Nanobody design against Arabidopsis LURP-one-related 7

A phenylalanine stands on a loop of Protein LURP-one-related 7, from Arabidopsis thaliana, offering an aromatic ring in a site otherwise rich in lysine and arginine. The binder reviewed here is a nanobody directed at that site. Every structure and every change in binding below is computed, so each is a plausible estimate and none is a measurement.

Target sequence: MADSETPYHPDPEDLRRIPVDLFASKKLPGLSSGDLGFADSSEHLVFILRKSSSSLKSLLDSSGVPLFSISRLHNGVWELHKGDVEKRKDLVLTVKRTSKRFSKTESEVSFAGESSENLVIKGVPFQKSCTIYSQDSIVAQTSLMYKLRQIYVGRSKFRLTIFPGSIDHSLVVAMVAIFLQG

Starting nanobody: ELQLVESGGGLVQAGGSLTVSCAASGFTFDDYAMGWSRQAPGKERELVAGITSGGSTYYADTVKGRFTISRDNAKNTLYLQMNSLKPEDTAMYYCAAEGWFGELSYFDYWGQGTQVTVSG

Co-folded model of the target and the binder:
Amino acid sequence: MADSETPYHPDPEDLRRIPVDLFASKKLPGLSSGDLGFADSSEHLVFILRKSSSSLKSLLDSSGVPLFSISRLHNGVWELHKGDVEKRKDLVLTVKRTSKRFSKTESEVSFAGESSENLVIKGVPFQKSCTIYSQDSIVAQTSLMYKLRQIYVGRSKFRLTIFPGSIDHSLVVAMVAIFLQG
Amino acid sequence: ELQLVESGGGLVQAGGSLTVSCAASGFTFDDYAMGWSRQAPGKERELVAGITSGGSTYYADTVKGRFTISRDNAKNTLYLQMNSLKPEDTAMYYCAAEGWFGELSYFDYWGQGTQVTVSG
């Protein structure tokens, strides 16, 4: 009776379930020329996006270890595979544009394997505008670091906010990178 | 050396149409987001239209529905189809490129521009 009626101890993870911000920029401490970095609020690199060719990119962790390879197919579909660009492993997801109305674009993310629900990405890729939805919930959203409608200014290109949920942050970053390019 | 060369500008009557082109060389065109900006006399340069490497487009409100941006990656060429032209569209039109996610300003690279003049 006492344990069921005593105040719950909040799970420490529940108390720390807040959105995570990553800041995308090509000019960050420790970032190699030509790479795009995603850093935390203290400018510590978390992920690195590296181009291998016009149709093939790598997402790396902060230590430069390959997490995923990103490839664009001739039909405009994007694929995400585990591992390095030279030794790609299992297909993780695909991204396909499903709607384009002037400046607004929608894409669908389909995970490899069954029982995973597809995600929807909406935004204006050219303006670095992107929101990822799981049904009615927002998984992640970009925001500009300066006034909308004008040009990219400053050292960070955009902020990516990842909301608490079950989707790995590296997958979210990969999906954003794909959508903003395509 | 990266080069962007605009062409196709000229004088056109209000209500008319014109297509401007931008020939690109010296880089992997497919990797770049591209755009058209314009500058009228005495005004600041403004973004008119943009297109990502994957083909997603953006249009300023003042040209939406009248202008169409497109790219031909096989020919390394960017286009702007301008319909229903107005005197207010009179400006120097600049082709621009943003490399792999770009860095700071509107675009990393710019052409010399092509003049479009709309009379009437």

Residues are numbered sequentially along each chain, with no antibody numbering scheme. The target's loop phenylalanine is F126, and the starting binder surrounds it with A33 of CDR1, framework L47, T52 and Y58 of CDR2, and F107 of CDR3. Also in CDR3, W100 lies against target L49, K57 and Q181, and F101 against target L36, L49, L180 and Q181. Each mutant is built on the best design so far, called the template, and judged against it.

The first mutant carries I51Y, T52D and S56Y in CDR2, and its predicted binding is far weaker. In the template, binder T52 rests on target P125 and F126 and hydrogen bonds to the Q181 backbone. Binder S56 meets target P125 and the G182 backbone, while binder I51 only grazes F126. A charge and two large rings may not fit this close approach, but the mutant cannot be placed reliably, so no single swap can be blamed. The template stays.

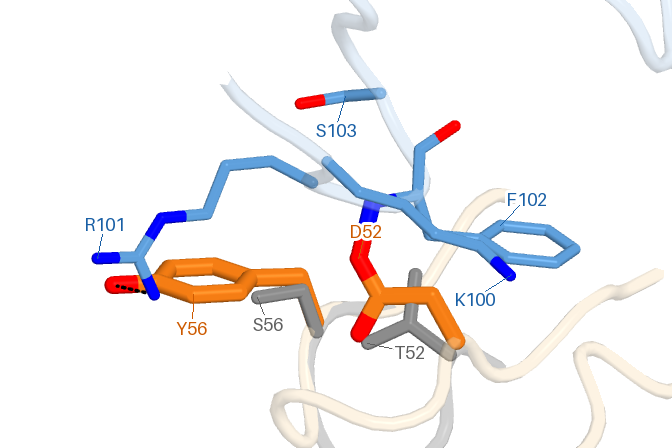
Binder swaps T52D and S56Y near target K100, R101, F102 and S103, with the old binder laid onto the new pose, old side chains gray, new ones orange and target residues blue. Each close-up shows one of several predicted models, with close polar atoms joined by dashes; only those that persist from model to model count as bonds in the text.

E98D, G99L and Y106D, all in CDR3, make predicted binding stronger. Binder position 98 trades a salt bridge with target K128 for one with K26, and the new L99 leans on target K51. Binder Y106 hardly reaches the target, whereas D106 pairs with target K128, lies against K157 and hydrogen bonds through its backbone to K26. Two acids serving separate lysines plausibly suit this basic surface, although the pose shifts and the swaps are not separated. All three enter the template.

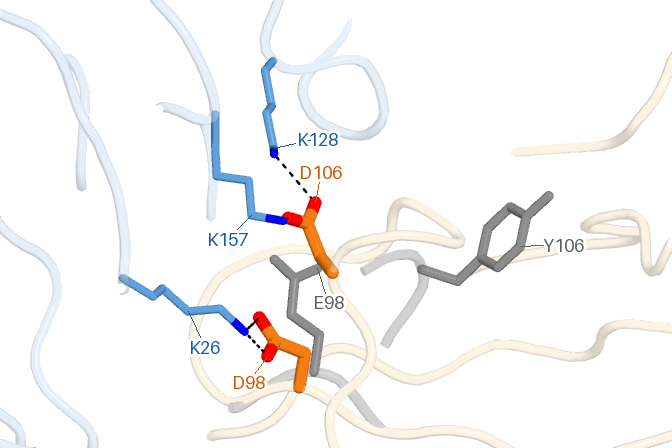
Binder Y106D and E98D with target K26, K128 and K157, the old binder overlaid on the new pose.

With L99Y and W100T in CDR3, predicted binding is weaker. Binder W100 spreads across target K26, L36, L49, R50, K57 and Q181 and hydrogen bonds to the G34 backbone, but threonine retains only L36. Binder Y99 reaches target G34 and K57 as well as K51, which apparently cannot make up for losing the broad indole ring. Neither swap is kept.

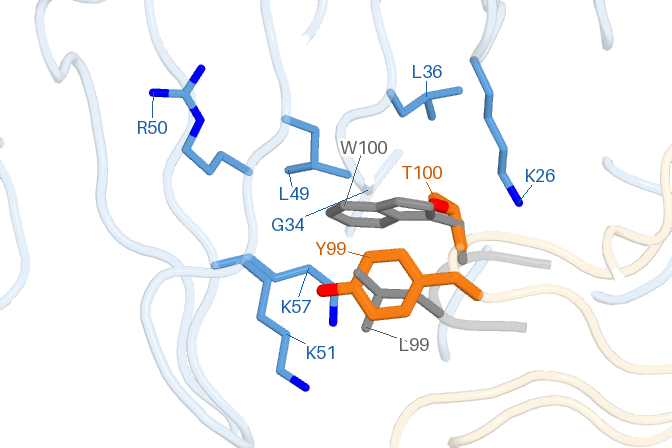
Binder W100T and L99Y among target K26, G34, L36, L49, R50, K51 and K57.

The CDR3 swaps A97R, L99S and L104Y give slightly stronger predicted binding. Binder position 97 has no lasting target contact as either residue, S99 gives up the leucine's contact with target K51, and Y104 just brushes target S156. These contacts do not explain the gain. It may come from a shift in pose, which brings binder A33 onto target F126 and binder T52 onto target P125. This mutant becomes the template.

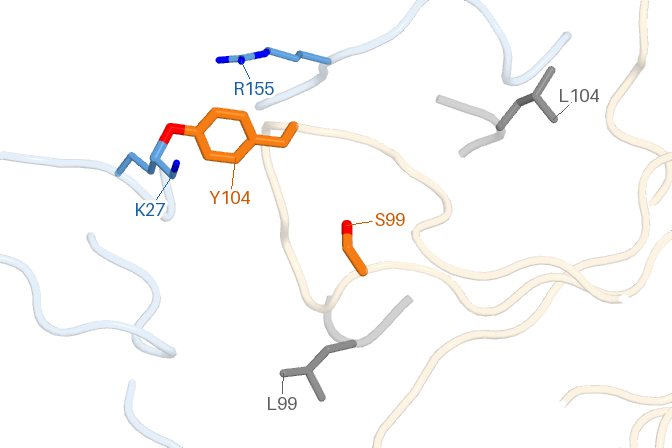
Binder L104Y and L99S with target K27 and R155, the old binder overlaid on the new pose.

Predicted binding is far weaker when S56G in CDR2 is combined with E103Q and Y104Q in CDR3. Glycine keeps a hydrogen bond to the target's G182 backbone but loses the serine's contacts with target T105 and P125. Binder Q103 adds hydrogen bonds along target S25 to K27, and Q104 also meets K27. Elsewhere, binder D98 loses a salt bridge with target K128 and binder F107 leaves target F126. The new polar contacts seem a poor exchange for these losses and a negative charge, though the share of each swap is unknown. The template is unchanged.

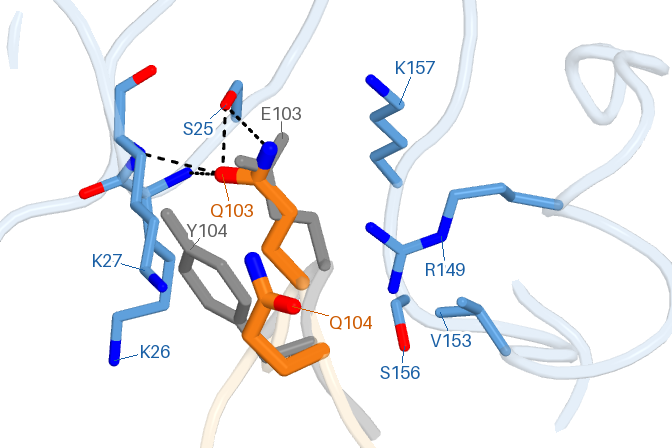
Binder E103Q and Y104Q with target S25, K26, K27, S156 and K157.

A mutant with M34W in CDR1, G54Q and T57Y in CDR2, and D106H in CDR3 also has much weaker predicted binding. Binder position 34 stays at the fringe of target F126. Binder Q54 lies against target R72 and Q181 but lacks the glycine's backbone hydrogen bond to Q181, and Y57 exchanges a bond to the target's F102 backbone for contact with K100. Binder H106 makes hydrogen bonds along target G154 to S156, at the price of an acid. The pose moves, and binder T52 also loses its bond to target Q181. Crowding in CDR2 and the lost charge are both possible causes, and all four swaps are dropped.

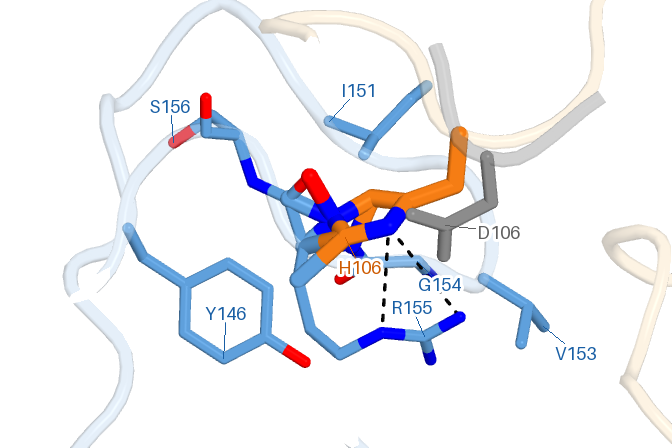
Binder D106H with target Y146, I151, V153, G154, R155 and S156.

D30S in CDR1, S53E in CDR2, and R97A, S99E and Y104L in CDR3 together yield stronger predicted binding. Binder E53 keeps a backbone hydrogen bond to target R72 and now rests on Q181, bonding to it backbone to backbone. The backbone of binder E99 bonds to target K51, and L104 finds target Y146, while binder S30 and A97 have no steady partners. In the shifted pose, binder D31 pairs with target K57 instead of K51, and binder D98 regains target K26. A more negative binder probably suits this site, but no one swap can take the credit. All five are carried forward.

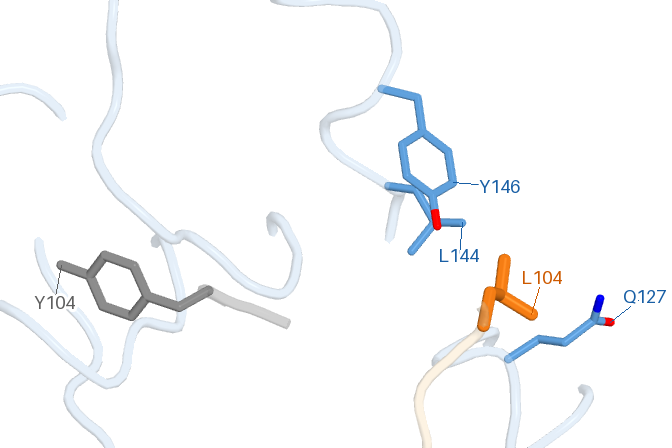
Binder Y104L with target Q127, L144 and Y146, the old binder overlaid on the new pose.

E99Q and S105Y in CDR3 leave predicted binding about the same. Binder position 99 bonds to target K51 through its backbone, which glutamine can do as well as glutamate, and position 105 makes no lasting contact as serine or tyrosine. The template stands.

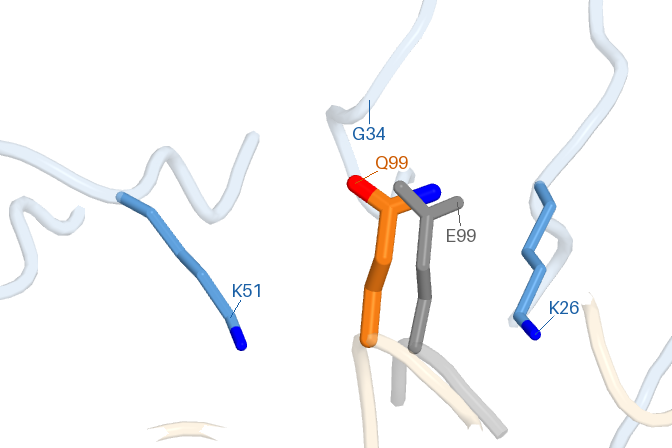
Binder E99Q beside target K26, G34 and K51.

The single CDR2 swap T57E makes no appreciable difference to predicted binding. Both side chains merely skim target K100, F102 and S103, and the glutamate forms no salt bridge with the lysine. Extra negative charge apparently does little in so loose a position, and the swap is not kept.

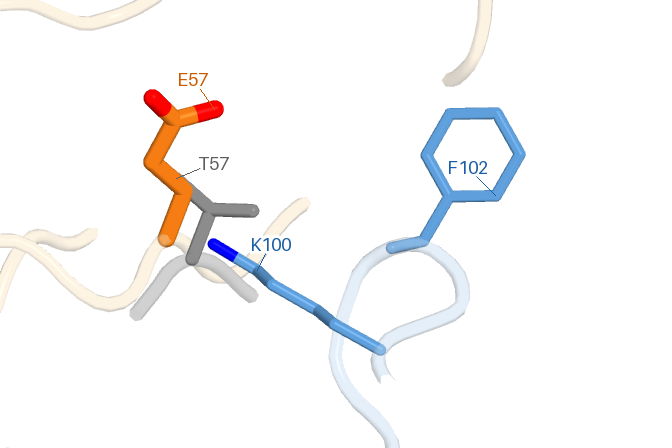
Binder T57E near target K100 and F102.

Predicted binding is also essentially level with S30D, which restores the starting residue in CDR1. The serine has no steady partner, and the aspartate comes only to the edge of target S54. Contacts elsewhere are both gained and lost, and the template retains its serine.

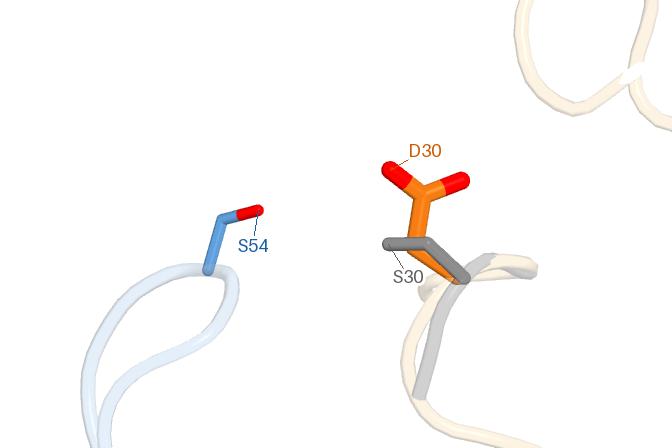
Binder S30D near target S54.

On its own, E99Q in CDR3 leaves predicted binding practically unchanged. The backbone hydrogen bond to target K51 persists, suggesting that the charge at binder position 99 matters little in this template. The glutamate stays.

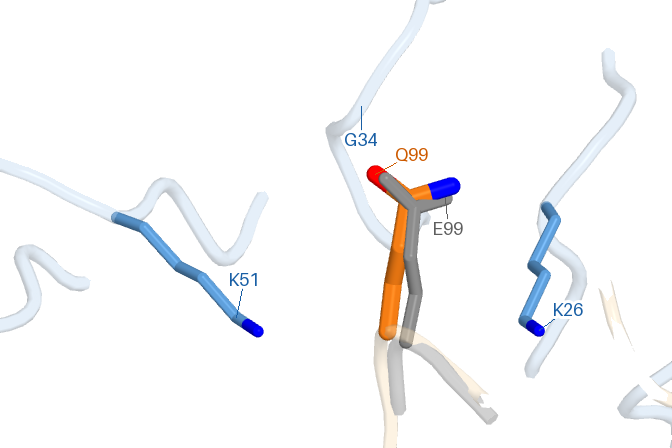
The binder's E99Q swap with target K26, G34 and K51.

Pairing S30D in CDR1 with L104Y in CDR3 makes predicted binding stronger. Binder D30 now hydrogen bonds through its backbone to target R72, while Y104 gives up the leucine's contact with target Y146 and finds no steady replacement. Since S30D alone is neutral, the tyrosine appears to matter, by itself or together with the aspartate, though its contacts do not show why. The effect may be indirect, as binder E53 gains a salt bridge with target K57 and binder T28 and D31 engage target S54 and S55, respectively. Both swaps join the template.

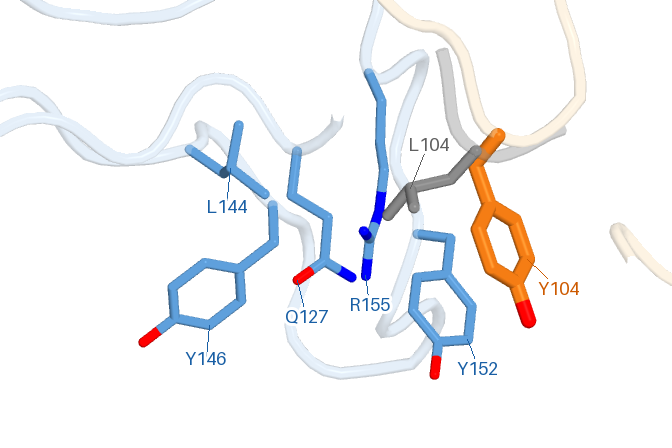
Binder L104Y with target Q127, L144, Y146, Y152 and R155.

Slightly weaker predicted binding follows from E99Q, Y104L and S105Y in CDR3. Binder Q99 keeps the backbone bond to target K51, position 104 has no steady contact either way, and Y105 reaches target R149. The binder's T28 and D31 lose their recently gained contacts, and its T52 leaves target P125. Because E99Q with S105Y is neutral on the previous template, the loss of Y104 is the likeliest cause. The mutant is set aside.

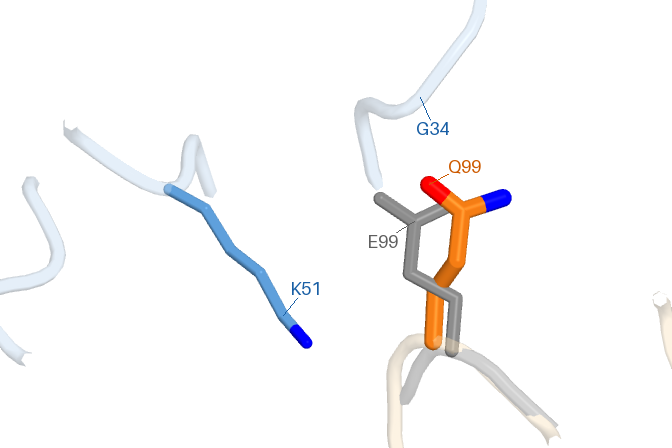
Binder E99Q next to target G34 and K51.

D106Y alone, a return to the starting residue in CDR3, makes predicted binding weaker. The aspartate only grazes target R155, whereas the tyrosine settles against target V153 and G154, so local contact actually grows. However, binder E53 loses its salt bridge with target K57, and binder T28 and D31 lose contacts with target S54 and S55. The acid may help through longer-range attraction to the basic surface, or the ring may disturb the way the binder sits. D106 is retained.

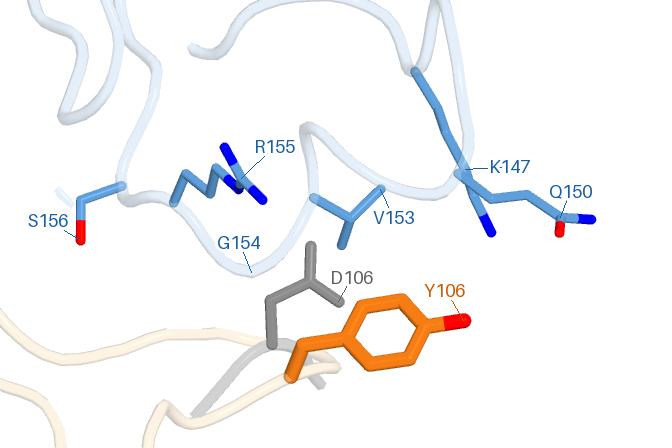
Binder D106Y with target K147, Q150, V153, G154, R155 and S156.

The best design overall is the template produced by S30D with L104Y. It differs from the start by S53E, E98D, G99E, L104Y and Y106D. Its predicted binding is far stronger than that of the starting nanobody, and its interface is modelled with confidence.

Final nanobody: ELQLVESGGGLVQAGGSLTVSCAASGFTFDDYAMGWSRQAPGKERELVAGITEGGSTYYADTVKGRFTISRDNAKNTLYLQMNSLKPEDTAMYYCAADEWFGEYSDFDYWGQGTQVTVSG

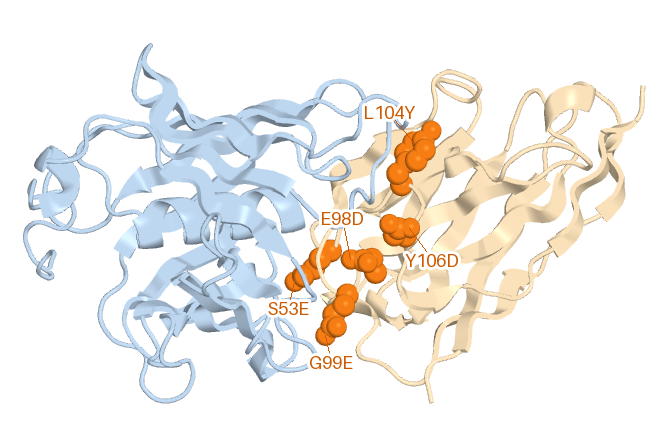
The whole final complex, with the target pale blue, the binder pale orange and the side chains that differ from the start as orange spheres.

The predictions favor a binder that covers two nonpolar patches and places acids among the basic residues around them. Binder L47, T52, Y58 and F107 enclose target F126. Large aromatic side chains cover the other patch, with binder W100 over target L36, L49 and nearby lysines, and binder F101 against target L36, F158, A177 and L180. The case for binder L47, Y58, F101 and F107 rests on contacts alone, as none is swapped. Among the binder's acids, E53 pairs with target K57 and R72, D98 and D108 with target K26, and E103 with target K128.

On the binder, the predictions also prefer aspartate to tyrosine at 106 and, alongside D30, tyrosine to leucine at 104, although direct contacts explain neither preference. Position 99 accepts glutamate or glutamine, and an acid at 57 adds nothing evident. Small residues at binder T52, G54 and S56 appear to suit the approach to the backbone of target Q181 and G182, since every mutant altering one of them has far weaker predicted binding, albeit always with other swaps present. The changes to avoid, on this evidence, are crowding or stripping that CDR2 stretch, shrinking W100 and trading D106 for a ring.